The starting design is a 124-residue nanobody (VHH) modeled against a bacterial hydrogenase maturation protease. All structures here are computed, and every verdict on binding is a prediction drawn from the modeled interface, not a measurement. Residues are numbered sequentially along each chain, without an antibody numbering scheme.

Target sequence: MKVLVMGLGNLLMNDDAVGVLAVQELKKLYRDTDTLRIIDGGTLGLDLIHYLEWADKLIIVDGVNLNLPAGTVVRIEGEDINVVFESKLSPHQMGLKDILLAAELIDCRPSDIVLFGIQTKNIDMEMNLSEEVKNNLPKLLDHVSKEIESFLR

Starting nanobody: QVQLVESVGGLVQPGDSLRLSCAASGPNFRLYSFAWFRQVPGKEREFVSHIRLAGRTNYADSVEGRFTISRDSAKRTVYLQMNTLAPEDTAAYYCAADVQVLGPPGSLSRYYSWGQGTLVTVSS

Folding the sequences together gives this model.
Amino acid sequence: MKVLVMGLGNLLMNDDAVGVLAVQELKKLYRDTDTLRIIDGGTLGLDLIHYLEWADKLIIVDGVNLNLPAGTVVRIEGEDINVVFESKLSPHQMGLKDILLAAELIDCRPSDIVLFGIQTKNIDMEMNLSEEVKNNLPKLLDHVSKEIESFLR
Amino acid sequence: QVQLVESVGGLVQPGDSLRLSCAASGPNFRLYSFAWFRQVPGKEREFVSHIRLAGRTNYADSVEGRFTISRDSAKRTVYLQMNTLAPEDTAAYYCAADVQVLGPPGSLSRYYSWGQGTLVTVSS
Repeated sequence: MKVLVMGLGNLLMNDDAVGVLAVQELKKLYRDTDTLRIIDGGTLGLDLIHYLEWADKLIIVDGVNLNLPAGTVVRIEGEDINVVFESKLSPHQMGLKDILLAAELIDCRPSDIVLFGIQTKNIDMEMNLSEEVKNNLPKLLDHVSKEIESFLR
Repeated sequence: QVQLVESVGGLVQPGDSLRLSCAASGPNFRLYSFAWFRQVPGKEREFVSHIRLAGRTNYADSVEGRFTISRDSAKRTVYLQMNTLAPEDTAAYYCAADVQVLGPPGSLSRYYSWGQGTLVTVSS
């Protein structure tokens, strides 16, 4: 049973960096193994399909824009993921949607996909998270960690 | 921000059926999960049913098999079909919406939008 954790975002764009920053924090807690890989999905492009072929479970971590209070954590799973990608909750998700469709066509799409999102406040050319996102990042990380651990048993 | 308006409820007899509707206005109907809750005066709101973005449903044990939640994106409406009604089903029924906020579907704090409620009375 193989778990892929993928952070999405842009480190140069304050709250838009939250998925990548979450992955950087998770890498302090977990090492890559033959059953767990943690990656920055924004740097892989087409190479991502090799990671998807390896994985049984995909955990996506990203900032979202859902008109919720900033810092709100959401968990979206299963077939609901397709509705999310059609609605373009984040600009990062368009490329991932196309790669997931290609993976499905060659029968290597992970069977279990979950998105952990956090509602952003600011997406500007800055390095700092908003206070609301910063204060709720530990909650996001805690739930992602529980998801990893529940699957790796 | 989604706004929710329930249909007019009603007075029915035990064994009858009733369908409630909840009109949702505002953008992004497809991104919301919806729930029905009910409340008897003097008690807390109680979970009835929940439907996710792609249509997967959950029900409280007390209504499973009798009630059906559904959604229609073209009409931007959520429904609760209530069959085999009993006096115990008498309550104010509330439509609620969230965007898969973390937490169980029965947790009131998940829901950021609520309808004003509609009374369903099942005579004894």

All three binder loops reach the target. In CDR1, R30 forms a salt bridge with target E86, and L31 rests against target L66, V84 and S87. CDR2 meets an acidic patch where a strand gives way to a helix. Binder R52 forms salt bridges with target E77 and D80, while binder L53 and A54 hydrogen-bond to D80 through their backbones and lie against target V83 and E79, respectively.

CDR3 runs along a target strand. Binder Q100 shares a backbone hydrogen bond with target R75 and touches I76, binder V101 contacts target T72, and binder L102 sits against target V73, R75 and H143. Binder V99 and Y112 both meet target L68 in a neighboring loop. This design is the first incumbent, the best so far, on which the next variant is built and against which it is judged.

## Variant 1: L53→R and G106→S

With L53→R in CDR2 and G106→S in CDR3, the binder is predicted to bind far more weakly than the incumbent. The model finds no reliable pose, so the new contacts are unknown. Binder L53 lies against target D80 and V83, where arginine could complement the acid but would suit the valine less well. Binder G106 has no stable target contact, though replacing a glycine can restrict a loop's shape. Neither mutation can be singled out, and the starting design stays.

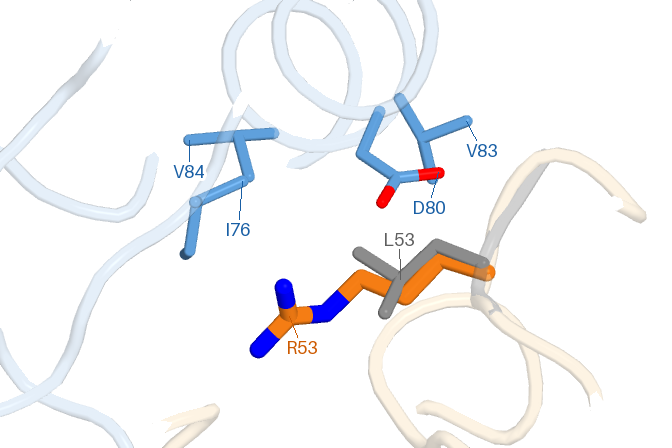
L53→R laid onto the earlier design's pose near target I76, D80, V83 and V84, with the old side chain gray, the new one orange and target residues blue. Only one of the repeated predictions is pictured each time, with dashes for its possible hydrogen bonds; the text follows the consensus of the predictions, so the two can differ.

## Variant 2: Q100→L and V101→G

For Q100→L and V101→G, both in CDR3, the predicted binding verdict is favorable. Binder L100 keeps the backbone hydrogen bond with target R75 but gives up the glutamine's contact with I76. Binder G101 loses the valine's contact with target T72 and only grazes R75. Elsewhere, binder L31, V99 and L102 lose contact with target S87, L66 and V73, respectively.

These losses do not explain a gain. Glycine may let the loop settle more comfortably along the strand, but the mutations are not tested separately. Both carry forward in the new incumbent.

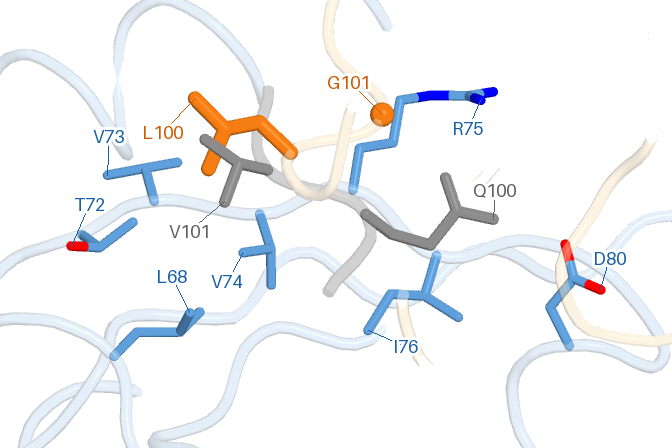
Q100→L and V101→G beside target residues including T72, V73, V74, R75 and I76.

## Variant 3: G101→W

G101→W makes predicted binding much weaker. The binder's glycine only brushes target R75, and with tryptophan in its place no dependable pose emerges. A large indole may not fit so close to the target strand, or the loop may need the backbone freedom of glycine. The incumbent keeps G101.

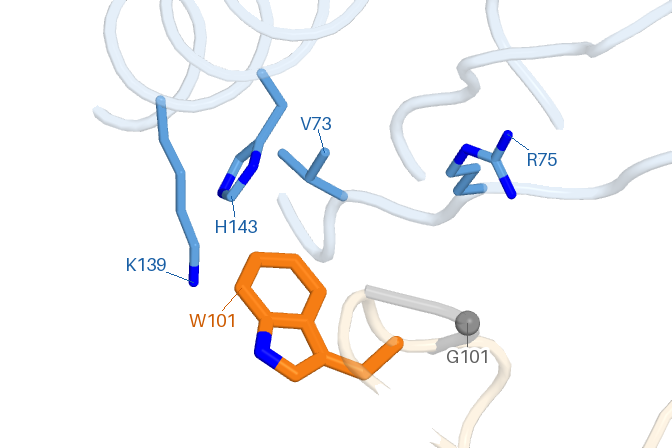
G101→W with target V73, R75, K139 and H143.

## Variant 4: G103→K

In the G103→K variant, the modeled association with the target is stronger than in the incumbent. Neither glycine nor lysine at this CDR3 position makes a lasting target contact. The difference appears next door, where binder L102 regains target V73 and adds V74. The effect is plausibly indirect, with the less flexible residue favoring a loop shape that seats the leucine against these nonpolar strand residues. K103 carries forward.

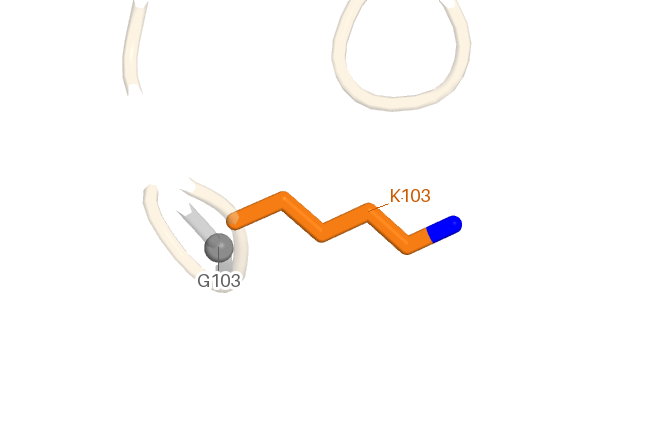
G103→K, with no target residue close enough to be drawn.

## Variant 5: L102→Y

The change modeled here is L102→Y, and it appears to impair binding severely. Binder L102 lies against target V73, V74, R75 and H143, between a strand and a helix. Tyrosine retains V73, R75 and H143 and adds a hydrogen bond to target K139, but loses V74. Elsewhere, binder A54 stops packing against target D80, while binder L31 regains target S87.

The site seems to suit a flexible aliphatic side chain better than a longer, rigid ring, and the added hydrogen bond does not compensate. The incumbent retains L102.

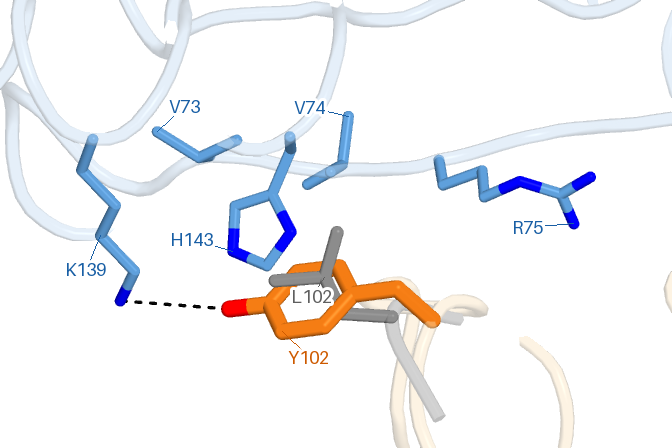
L102→Y among target V73, V74, R75, K139 and H143.

## Variant 6: L53→R and V99→I

Carrying L53→R and V99→I, the binder is expected to bind about as strongly as the incumbent. Binder R53 gives up the leucine's contact with target V83 and its backbone hydrogen bond to D80. In exchange, it forms a salt bridge with D80 and a hydrogen bond to the backbone of target R75. Binder I99 touches target L68 just as valine does, and binder L31 picks up V83.

This looks like an even trade of nonpolar for polar contact. It also shows that R53 can be accommodated, so the loss in variant 1 may reflect G106→S or the earlier CDR3 sequence. Neither mutation is kept.

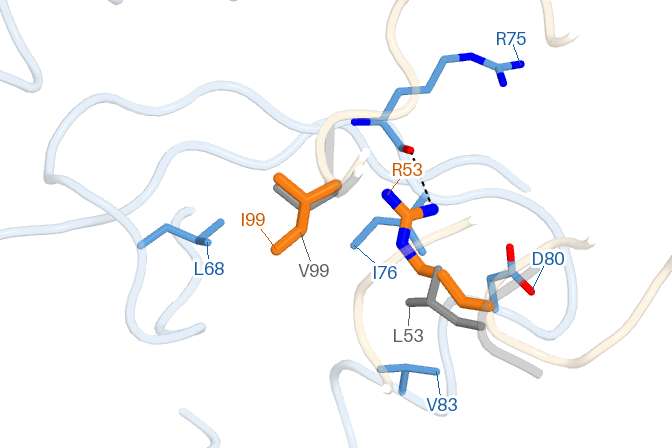
L53→R and V99→I with target L68, R75, I76, D80 and V83.

## Variant 7: R30→Y and L102→I

For R30→Y together with L102→I, the computed verdict is strongly unfavorable. No well-defined pose is found. In the incumbent, binder R30 hydrogen-bonds to target S87 and the backbone of V83, a role that tyrosine's single hydroxyl may fill poorly. Isoleucine keeps position 102 nonpolar, but branches nearer the backbone and may fit differently against target V73 and V74. Either change could be responsible, and the incumbent stands.

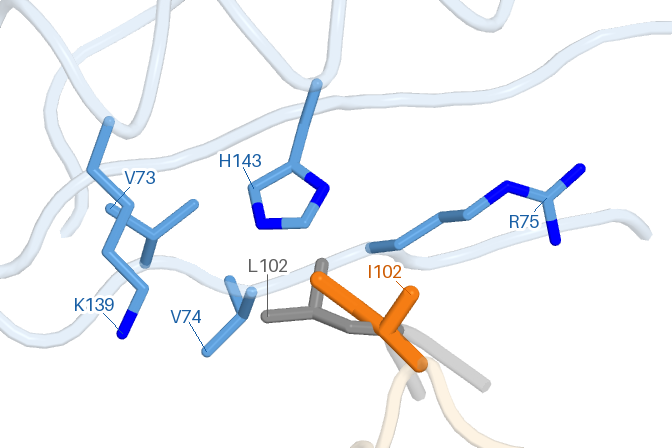
L102→I near target V73, V74, R75, K139 and H143.

## Variant 8: R52→H and L53→K

R52→H combined with L53→K makes modeled binding far weaker. The binder can no longer be placed with confidence. Its R52 forms salt bridges with target E77 and D80 and a hydrogen bond to the E77 backbone. Histidine is shorter and mostly uncharged at neutral pH, so it is unlikely to reproduce this network. Lysine at 53 offers a charge nearby but also displaces the leucine that covers target V83. The two effects cannot be separated, and both mutations are dropped.

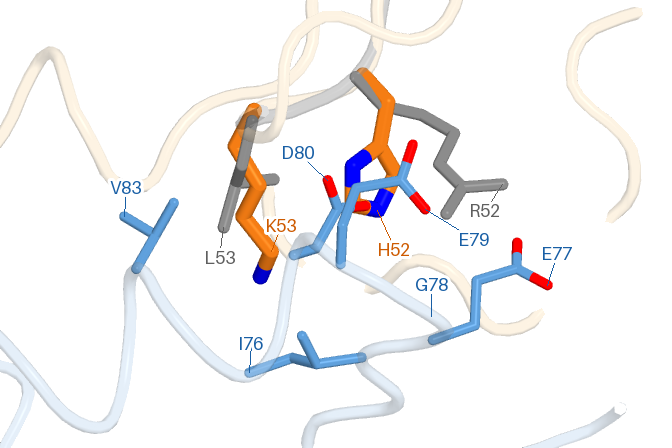
R52→H and L53→K laid onto the earlier design's pose near target E77, E79, D80 and V83.

## Variant 9: R52→G

In the R52→G variant, the predicted interaction is much weaker than in the incumbent. No credible pose remains. Glycine removes the entire side chain that links target E77 and D80, and it may also loosen CDR2. Because this mutation comes alone, it points directly to binder R52 as an anchor on the acidic patch. The arginine stays.

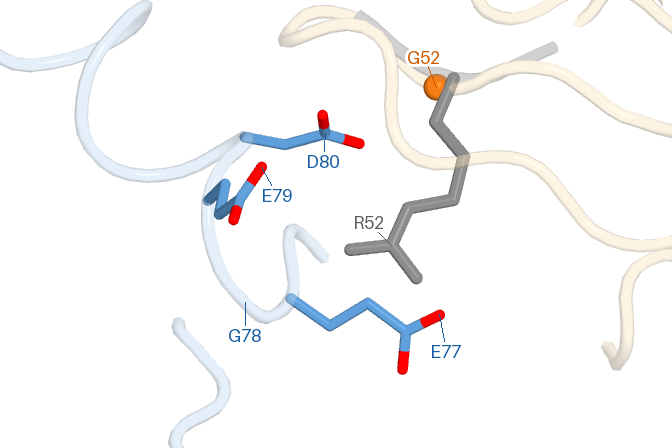
R52→G facing target E77, G78, E79 and D80.

## Variant 10: A54→H and G101→W

Modeled together, A54→H and G101→W appear to impair binding greatly. The model does not settle on a pose. Binder A54 sits close against target E79 and D80, with its backbone hydrogen-bonded to D80, and a histidine ring could crowd that approach. However, G101→W has the same effect alone in variant 3, so this result says little about histidine at 54. The incumbent is unchanged.

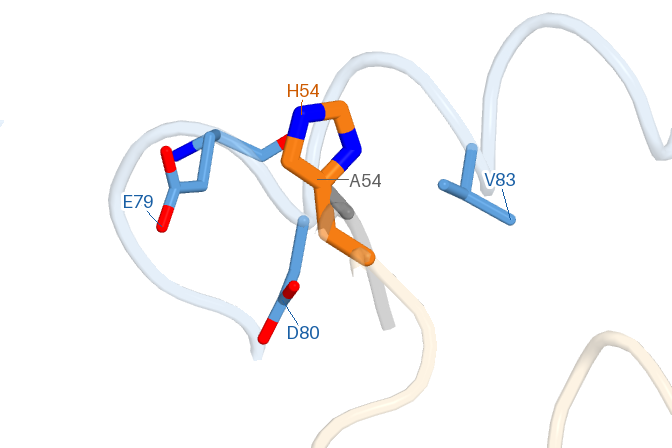
A54→H beside target E79, D80 and V83.

## Variant 11: R52→K and A54→P

With R52→K and A54→P, the binder is predicted to bind far more weakly than the incumbent. Its placement on the target is uncertain. Lysine preserves the positive charge but lacks the broad guanidinium group with which arginine engages both target E77 and D80. Proline has no backbone NH, so it would be expected to lose the hydrogen bond from binder position 54 to D80. The variant cannot show whether lysine alone would serve, and neither mutation is adopted.

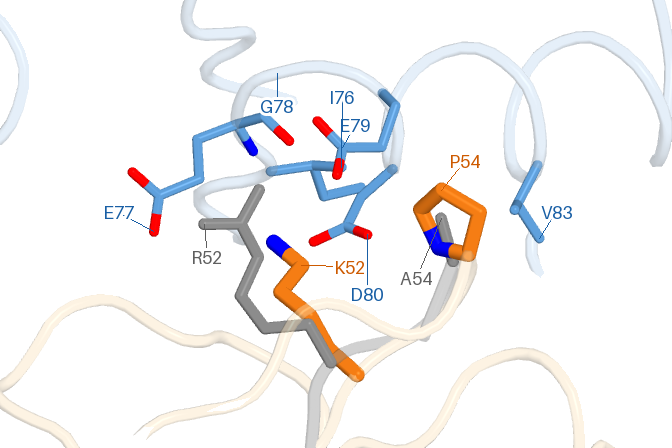
R52→K and A54→P laid onto the earlier design's pose near target E77, G78, E79 and D80.

## Variant 12: L31→A and L100→Y

For L31→A and L100→Y, the modeled verdict is heavily unfavorable. Binder L31 rests on target L66, whereas the shorter alanine makes no consistent target contact. Binder Y100 preserves the backbone hydrogen bond with target R75 and adds contact with T72. Losing the nonpolar CDR1 contact is a plausible cause, although a cost from the bulkier tyrosine cannot be excluded. Both leucines remain in the incumbent.

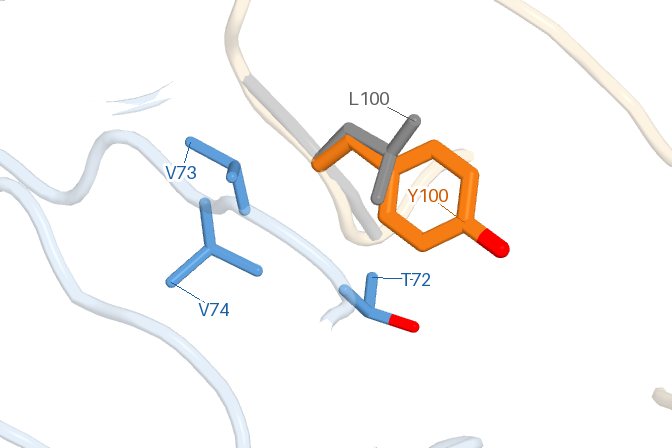
L100→Y alongside target T72, V73 and V74.

## Variant 13: R52→Q and G101→Q

R52→Q paired with G101→Q makes computed binding much weaker. No trustworthy pose results. Glutamine at binder position 52 can donate hydrogen bonds but cannot form salt bridges with target E77 and D80. At 101, it adds bulk where glycine passes close to target R75. Both changes echo earlier losses, so neither can be blamed alone, and both are discarded.

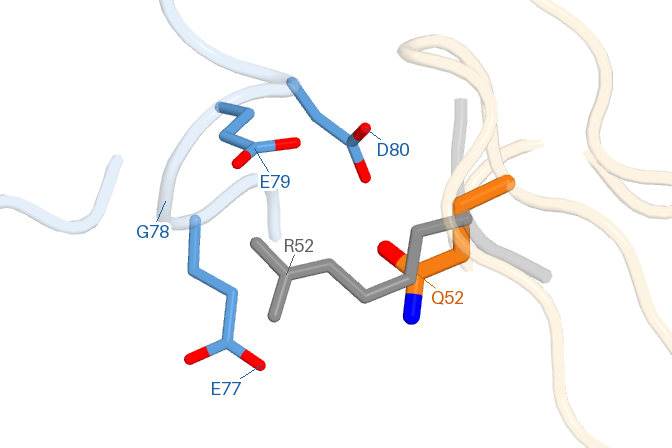
R52→Q opposite target E77, G78, E79 and D80.

## Variant 14: R52→N and L102→Y

In the variant with R52→N and L102→Y, the expected hold on the target is far weaker than in the incumbent. The model yields no reliable arrangement of the two chains. Asparagine is neutral and probably too short to span target E77 and D80, while tyrosine at binder position 102 is already costly in variant 5. That variant still has a defined pose, which suggests that losing R52 does further damage here. The incumbent holds.

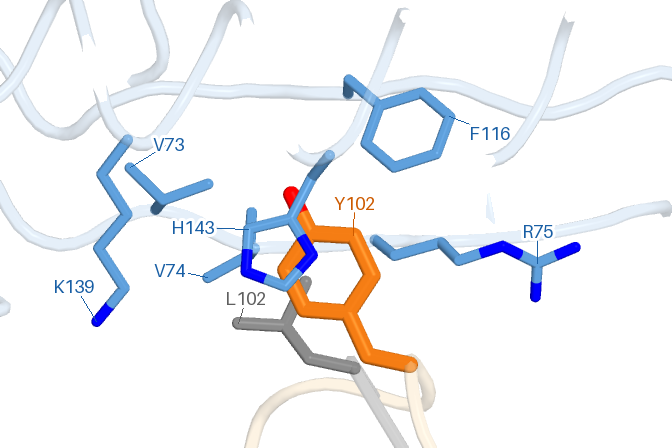
L102→Y laid onto the earlier design's pose among target V73, V74, R75, F116, K139 and H143.

## Variant 15: R52→P

The mutation modeled is R52→P, and it appears to weaken binding sharply. Again the pose is unresolved. Proline offers no charge or hydrogen-bond donor to target E77 and D80, and it may distort the CDR2 backbone. That both flexible glycine and rigid proline fare so poorly suggests that the missing arginine side chain is the common cause. R52 is retained.

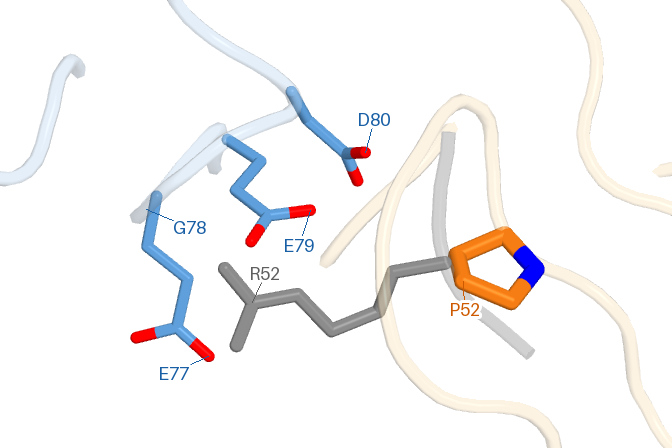
R52→P next to target E77, G78, E79 and D80.

## Variant 16: L108→T and Y112→S

With L108→T and Y112→S in CDR3, the binder is predicted to bind more strongly than the incumbent. Neither position has a persistent target contact before or after the change, since binder Y112 has already lost its starting contacts with target L68 and P69. Direct contacts therefore do not explain the gain. Smaller, polar side chains may alter how CDR3 folds against the nanobody, but the contribution of each is unknown. Both mutations carry forward.

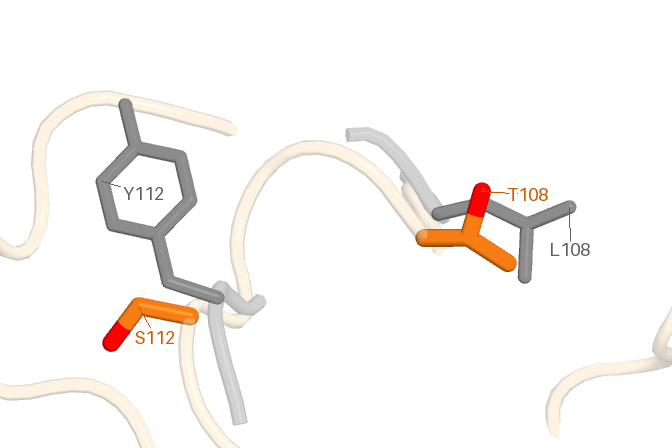
L108→T and Y112→S, with no target residue near enough to be drawn.

## The final design

Variant 16 is the best design overall, with a confidently modeled interface and predicted binding far stronger than at the start. It carries Q100→L, V101→G, G103→K, L108→T and Y112→S, all in CDR3.

Final sequence: QVQLVESVGGLVQPGDSLRLSCAASGPNFRLYSFAWFRQVPGKEREFVSHIRLAGRTNYADSVEGRFTISRDSAKRTVYLQMNTLAPEDTAAYYCAADVLGLKPPGSTSRYSSWGQGTLVTVSS

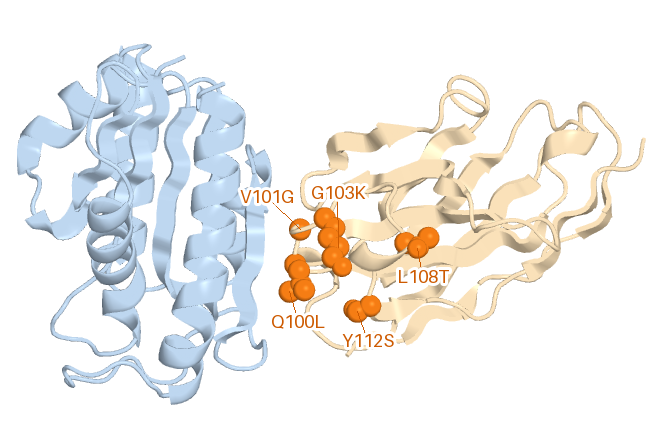
The whole final complex, with the target pale blue, the binder pale orange and the side chains that differ from the start shown as orange spheres.

## What the predictions favor

The clearest preference is for arginine at binder position 52, paired with target E77 and D80. Every variant that replaces it loses its pose, although only glycine and proline are tested alone. Around it, the final model has the small A54 hydrogen-bonded to target D80, L53 against target V83, and binder R56 in a salt bridge with target E79. Position 53 can also accommodate arginine, at least alongside V99→I.

Along the target strand, the predictions favor a backbone hydrogen bond from binder position 100 to target R75, glycine at 101, and leucine at 102 against target V73, R75 and H143. Binder L31 and V99 supply nonpolar contact with target L66, V84 and L68, while binder R30 meets target E86 and S87. The evidence for these last three binder positions comes only from paired mutations.

The changes to avoid are removing R52 and placing tryptophan at 101 or tyrosine at 102. Added contacts do not by themselves improve predicted binding. The gains instead come with CDR3 mutations that make little or no side-chain contact with the target, which suggests that the shape of this loop matters alongside the residues it presents.